Client: The target is the bacterial large ribosomal subunit protein uL24: MGKLHIKKGDIVIVNAGESKGLEGKVLEVFPDKQRAVVEGVNMIKKHTKPNAAHPQGGIIEKEAPVHISNLNLKDPKTGKATRIGRKLNSDNNLVRFSKKSGEEIK

The starting antibody Fv, numbered sequentially along each chain, is: VH: QVQLKESGPGLVAPSQSLSITCTVSGFSLTEYDVNWVRQPPEKGLEWLGMIHTDGSALYNSALKSRLSITKDNSKSQVFLKMNSLQTDDTARYYCAMTDEEGVIVYWGQGTLVTVSA VL: NIMMTQSPSSLAVSAGEKVTMSCKSSQSLLFESFNENALAWYQQKPGQSPKLLIYWASTRESGVPDRFTGSGSGTDFTLTINSVQTEDLAVYYCHQWLQGSTFGGGTKLEIK

Structure prediction before any mutation:
Amino acid sequence: MGKLHIKKGDIVIVNAGESKGLEGKVLEVFPDKQRAVVEGVNMIKKHTKPNAAHPQGGIIEKEAPVHISNLNLKDPKTGKATRIGRKLNSDNNLVRFSKKSGEEIK
Amino acid sequence: QVQLKESGPGLVAPSQSLSITCTVSGFSLTEYDVNWVRQPPEKGLEWLGMIHTDGSALYNSALKSRLSITKDNSKSQVFLKMNSLQTDDTARYYCAMTDEEGVIVYWGQGTLVTVSA
Amino acid sequence: NIMMTQSPSSLAVSAGEKVTMSCKSSQSLLFESFNENALAWYQQKPGQSPKLLIYWASTRESGVPDRFTGSGSGTDFTLTINSVQTEDLAVYYCHQWLQGSTFGGGTKLEIK
């Protein structure tokens, strides 16, 4: 497959590991590491010093990156994990589509 | 094992319509899209359009008013119809399969259509 | 509409020589969600149908000899044949499928 099958904003389902079956929105993608941060997935506790975003500091929970090979897009029609392909849509633009349902993934 | 084969009329008079049938094997028309591409003698390739697995069609905007692409999934056949032929429509007409990456991978041998009085 | 311009229109080389040919698009072919360029190269030998050589700008199709190399990005792409063989006599076309589907005008390769 290509280098990146997901992008920021995608809804994904975890296909392996302790988080298998969880779903969430992709918050950030790191192409050079082939990892992504997914909302609610791979939560860790991190000690944070006081700063502008967290003036009091302390222990916060945040998503740690996961490898994109553990992530499938959620099929927009069936809600199940799907693999994707690429094709021209009715407007003549190359788009992603779900192999499971054939639906376009924006 | 993927094969596409075009069958057309050979010779067509000006102002008449062209009908070409593409018969496919080794894949289902519900799995992959099929393109039509033509090549005038000693000239380059021109994409005409395609038909999607769901039966919707997409056309080259310059030729759209003259083209109709349809298919019959159960017969493994894709049909090209082109109206109002002129001599500059003389070309070899190919059908070709698009894979899951959107790239054209497998081509038929093409069928020569000559438009002449 | 995306225009595709190939150069040179023809060239002749001796077997064993290195050949490069150019394909330029009127706008970027980068498909951002995949981070790849929607650019393919086809070989058409005399009397034959086109055959896919390269897709996504640099990915070699299965069974294509490794002397064929695709490179470039954005609007500028190159097909290189590192050591031309006599069977490489053909016309080479670039093709984009980012928006619609457009072939370049072709580069004819002859072997002296």

Consultant: All structures and binding effects here are a prediction model's estimates, not measurements.

Client: The first trial is heavy E101D + light G100N. E101 forms a salt bridge with target R86, and G100 a backbone hydrogen bond with target N92. What's the predicted effect?

Consultant: Neutral, so the starting design stays. D101 keeps the salt bridge, while N100 keeps the backbone bond and adds packing and another hydrogen bond with N92. Both substitutions seem to preserve the existing roles.

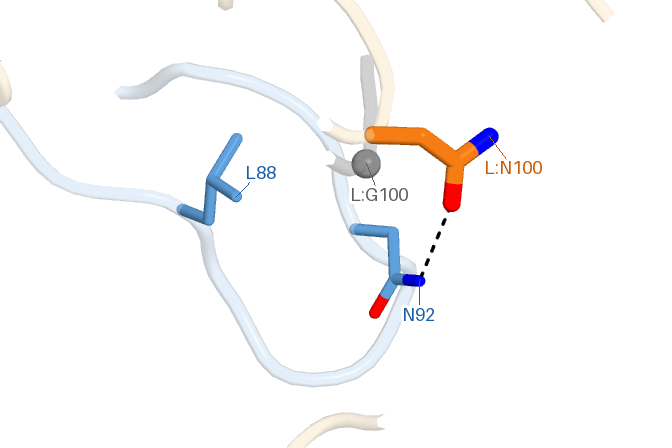
Light G100N beside target L88 and N92, with the old side chain gray, the new one orange and the target blue. Dashes in these pictures mark polar contacts in a single prediction; the discussion ignores those that don't recur across predictions.

Client: Summarise the expected consequence of light G100L, at that same glycine bonded to target N92.

Consultant: Greatly reduced binding, with no reliable placement on the target. Asparagine was tolerated, so perhaps this position needs a backbone shape that glycine and asparagine adopt more easily than leucine.

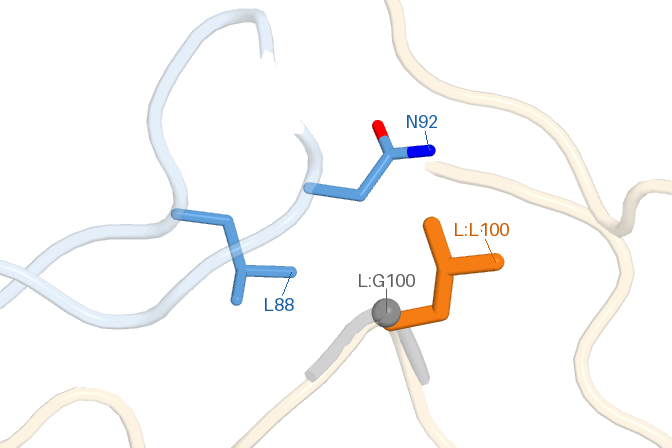
Light G100L with target L88 and N92.

Client: Light S33 rests against target R96. Is S33K predicted to be favourable?

Consultant: Unfavourable, and the binding arrangement becomes uncertain. A positive lysine may be repelled by R96 and nearby target K7.

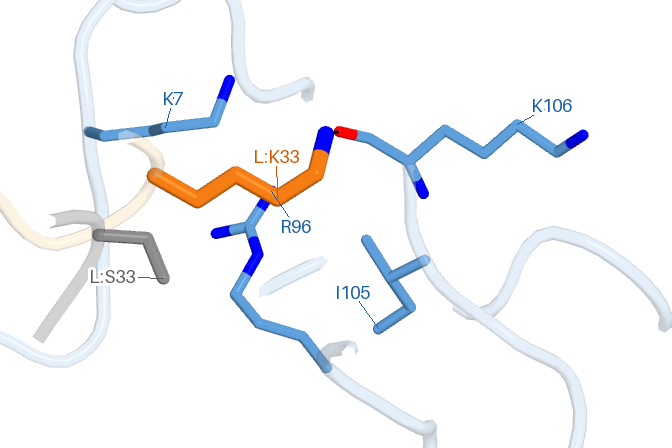
Light S33K near target K7, R96, I105 and K106.

Client: Take light F31R + G100L. F31 touches target R86, L94, V95 and R96, and G100 bonds to N92. Better or worse than the best design so far?

Consultant: Far worse in the prediction, with no dependable complex. Arginine between target arginines seems a poor match, but G100L alone already does comparable damage, so F31R can't be judged separately.

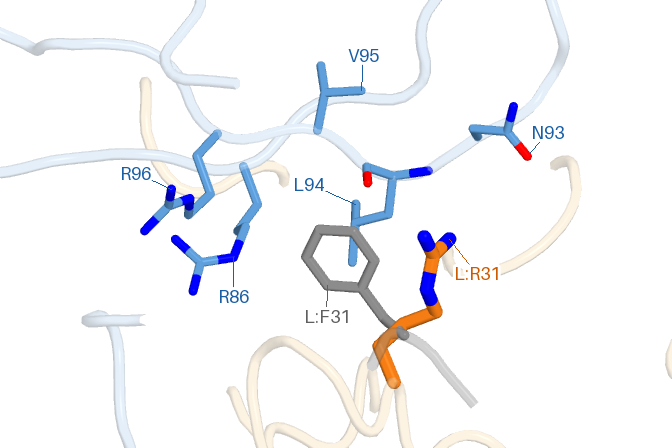
Light F31R with target R86, N93, L94, V95 and R96.

Client: In heavy D33F + G102T, D33 grazes target K87, and G102 shares a backbone hydrogen bond with target R86. Gain, loss or neutral?

Consultant: A predicted loss. F33 lies against K87 and T102 against R86 and L94, but position 102 loses its backbone bond. Heavy E100 also bonds differently to R86 and stops packing against target K99. The added bulk may displace this loop.

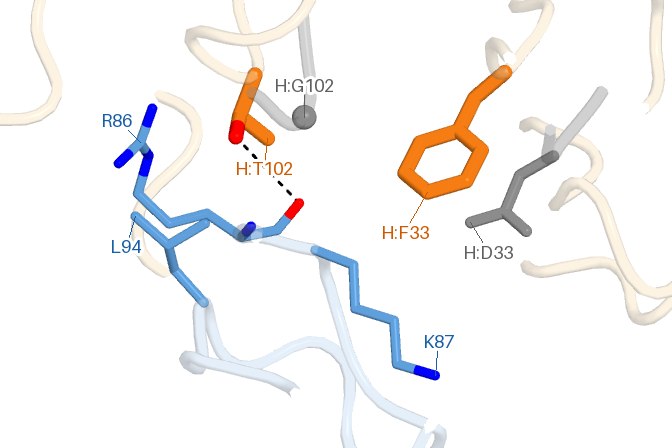
Heavy G102T and D33F with target R86, K87 and L94.

Client: What about light A38F + L98M? A38 skims target L94, while L98 packs against it and bonds to its backbone. Is this the better binder?

Consultant: No, it's predicted to be much poorer, and its position on the target is unclear. The fit around L94 may be too snug for reshaping, though either substitution could be responsible.

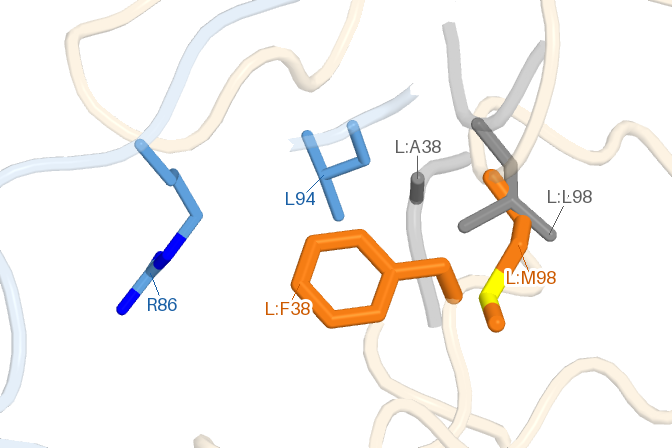
Light L98M and A38F with target R86 and L94.

Client: Heavy D33 lightly contacts target K87, and light G100 bonds to target N92. What's the computed effect of heavy D33E + light G100A?

Consultant: Strongly negative, with no trustworthy binding geometry. That fits a special backbone requirement at light 100, but the longer acid at heavy 33 could also contribute.

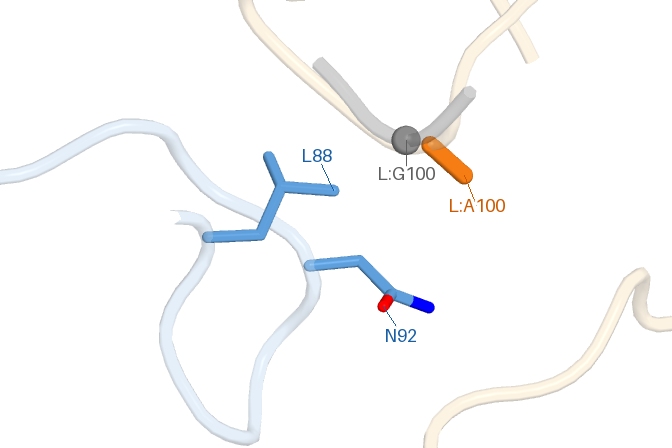
Light G100A with target L88 and N92.

Client: Summarise the prediction for heavy G102Q, replacing the glycine bonded to the backbone of target R86.

Consultant: Sharply reduced binding, without a convincing placement. Glycine probably lets the two backbones approach closely, which a side chain could hinder.

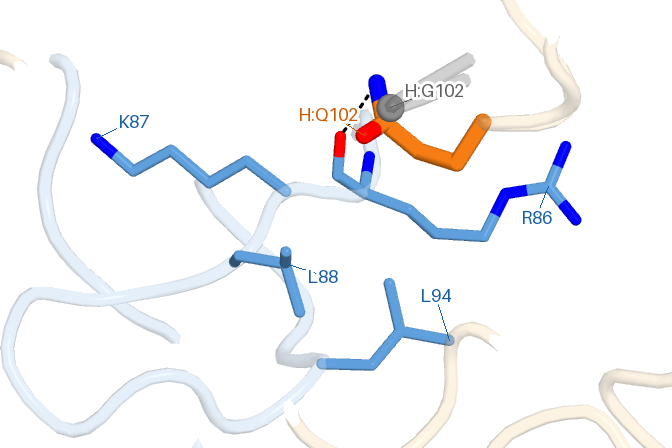
Heavy G102Q with target R86, K87, L88 and L94.

Client: Is light S33A, at the serine touching target R96, favourable or unfavourable?

Consultant: Neither; it looks neutral in the prediction and isn't kept. Alanine still touches R96, suggesting the serine hydroxyl is dispensable. Hydrogen bonds appear from light T59 to target K3 and light Q99 to target N93, without evident benefit.

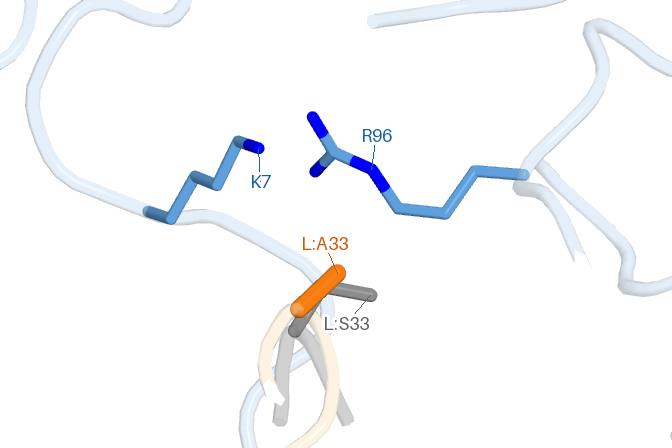
Light S33A with target K7 and R96.

Client: Does heavy G102T alone, at the backbone link to target R86, bind better or worse than the best design so far?

Consultant: Much worse, by prediction, and the docking is doubtful. A branched side chain may disturb the backbone pairing. Why it fared less badly alongside heavy D33F is unclear.

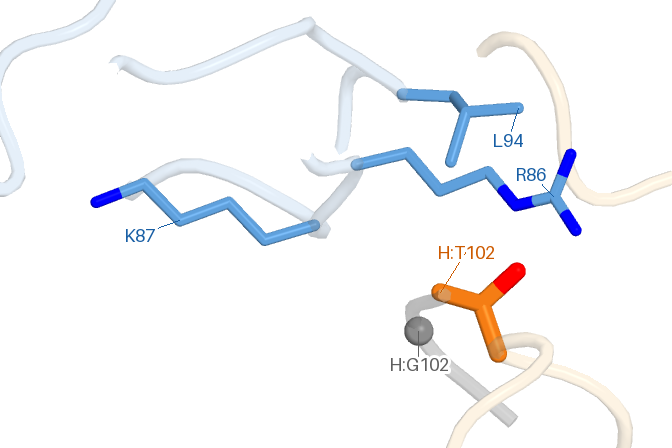
Heavy G102T with target R86, K87 and L94.

Client: Light E36 only brushes target K3. Label E36L as gain, loss or neutral.

Consultant: A modelled loss. Leucine makes only marginal contact with target R86, and light F34 shifts from R86 to target H5, I6 and K7. A greasy side chain probably suits these charged surroundings poorly.

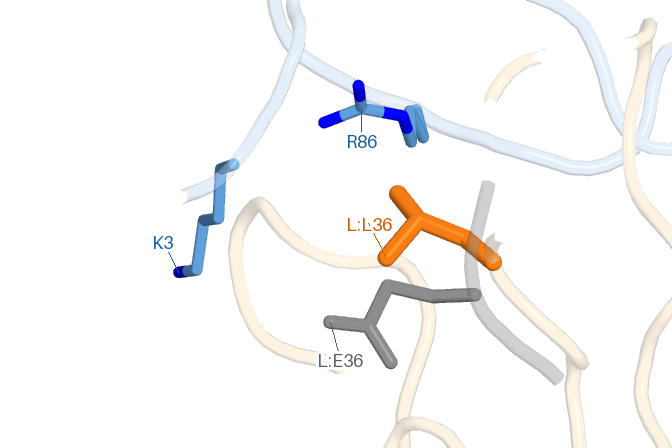
Light E36L with target K3 and R86.

Client: Heavy G102W puts tryptophan where glycine bonds to target R86. Does it beat the best design so far?

Consultant: No, it's a poorer predicted binder, with an uncertain pose. It suffers less than threonine or glutamine alone, so size isn't the whole explanation; glycine's backbone freedom may matter.

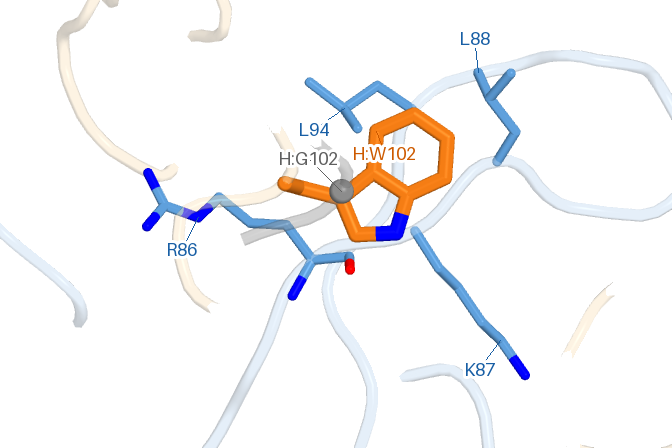
Heavy G102W with target R86, K87, L88 and L94.

Client: What's the predicted effect of light E36Q, at the glutamate grazing target K3?

Consultant: Positive, and it becomes the best design so far. Q36 packs against K3 and hydrogen-bonds to the backbone of target M1. Since leucine did worse, the benefit probably comes from the amide's hydrogen bonding rather than simply removing the charge.

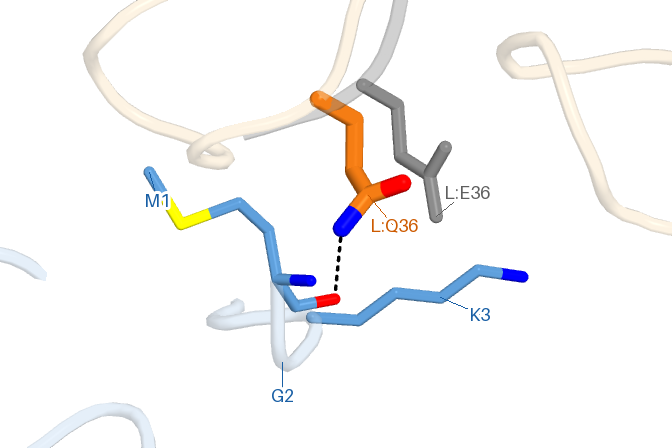
Light E36Q with target M1, G2 and K3.

Client: On that design, light S33 touches target R96, while light N35 touches target M1 and bonds to the backbone of G2. Summarise the outcome of S33P + N35F.

Consultant: Greatly enhanced predicted binding, so both carry forward with E36Q. P33 meets target K7, and F35 covers target M1, L4 and P31. Light F34 leaves target K3 and R86 for H5, I6 and K7, and Q36 loses its M1 bond. Phenylalanine plausibly buries a hydrophobic patch while proline stiffens the loop, but their contributions can't be separated.

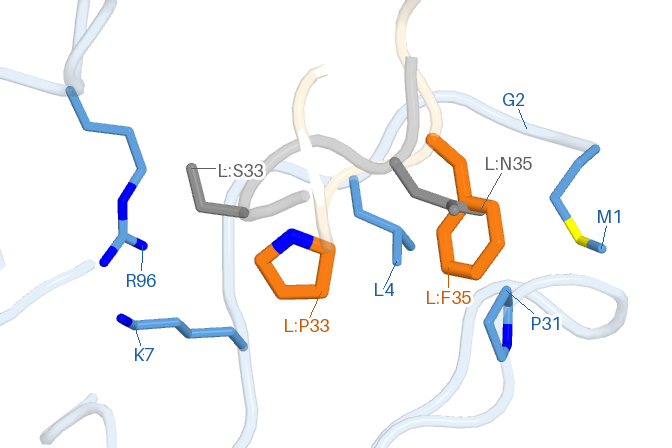
Light N35F and S33P with target M1, G2, L4, K7, P31 and R96.

Client: Heavy H52 lies against target K87 and bonds to the backbone of L88; heavy G102 bonds to target R86. Is H52T + G102Q favourable on this new design?

Consultant: Highly unfavourable in the prediction. T52 makes no lasting contact. Q102 bonds to R86's backbone and touches K87 and L94, but heavy E100 loses its R86 backbone bond and its salt bridge to target K99. Glutamine seems to disrupt the loop; as it was harmful alone earlier, H52T's share is unknown.

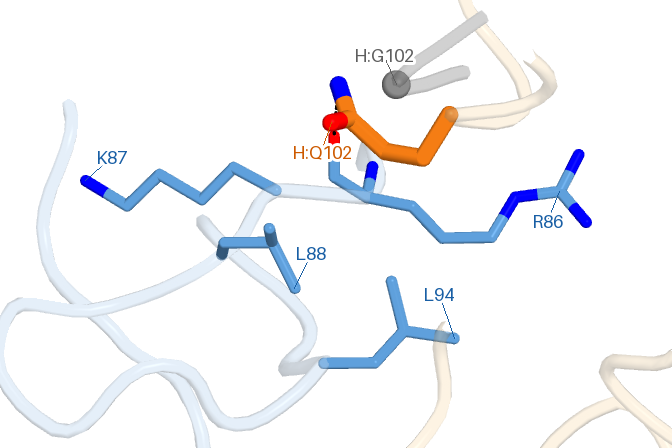
Heavy G102Q with target R86, K87, L88 and L94.

Client: Heavy L58 contacts target L88 and S90, and light F35 covers target M1, L4 and P31. Is heavy L58S + light F35Q better or worse than the best design so far?

Consultant: Predicted to be far worse. S58 only skims target N89, S90 and N92, and Q35 finds no stable partner. Light F34 loses its backbone bond to target L4 and its contacts with I6 and K7. Both substitutions trade hydrophobic packing for polar groups, so either may be costly.

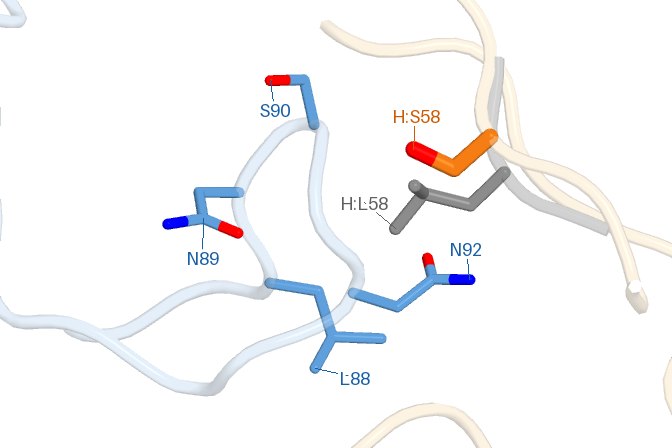
Heavy L58S with target L88, N89, S90 and N92.

Client: Which design is best overall?

Consultant: Light S33P + N35F + E36Q, predicted to bind far better than the start, with a confidently modelled interface: VH: QVQLKESGPGLVAPSQSLSITCTVSGFSLTEYDVNWVRQPPEKGLEWLGMIHTDGSALYNSALKSRLSITKDNSKSQVFLKMNSLQTDDTARYYCAMTDEEGVIVYWGQGTLVTVSA VL: NIMMTQSPSSLAVSAGEKVTMSCKSSQSLLFEPFFQNALAWYQQKPGQSPKLLIYWASTRESGVPDRFTGSGSGTDFTLTINSVQTEDLAVYYCHQWLQGSTFGGGTKLEIK

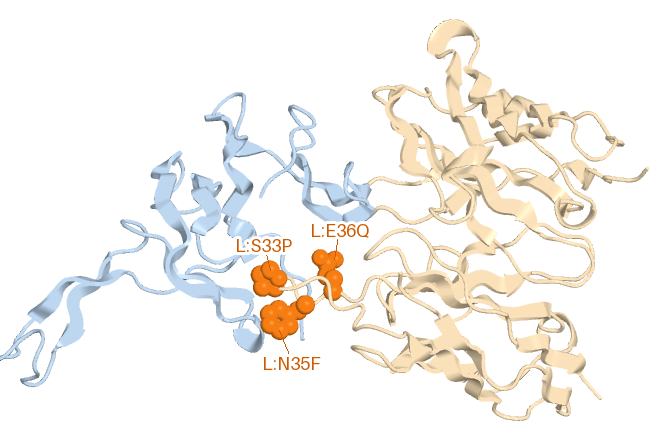
The final complex, with the target pale blue, the binder pale orange and the substituted side chains as orange spheres.

Client: What does this target want from a binder?

Consultant: The predictions favor preserving backbone hydrogen bonds from heavy E100 and G102 to target R86, light L98 to L94, and light G100 to N92. Heavy 102 does best as glycine; light 100 also appears to tolerate asparagine.

They favor acids at heavy 100 and 101, facing target K99, K3 and R86. Light F31, W56, W97 and L98 surround target L94, while heavy H52 and L58 hold L88, though these aren't tested individually.

The improvements come from the first light-chain loop, by the target's N-terminus: proline at 33 together with phenylalanine at 35, beside the retained F34, and glutamine at 36, which finally touches target K3 and bonds to R86.

The predictions disfavor lysine at light 33, leucine at light 36 or 100, and larger residues at heavy 102. Paired substitutions also caution against reshaping the pocket around target L94 or making the hydrophobic contacts polar.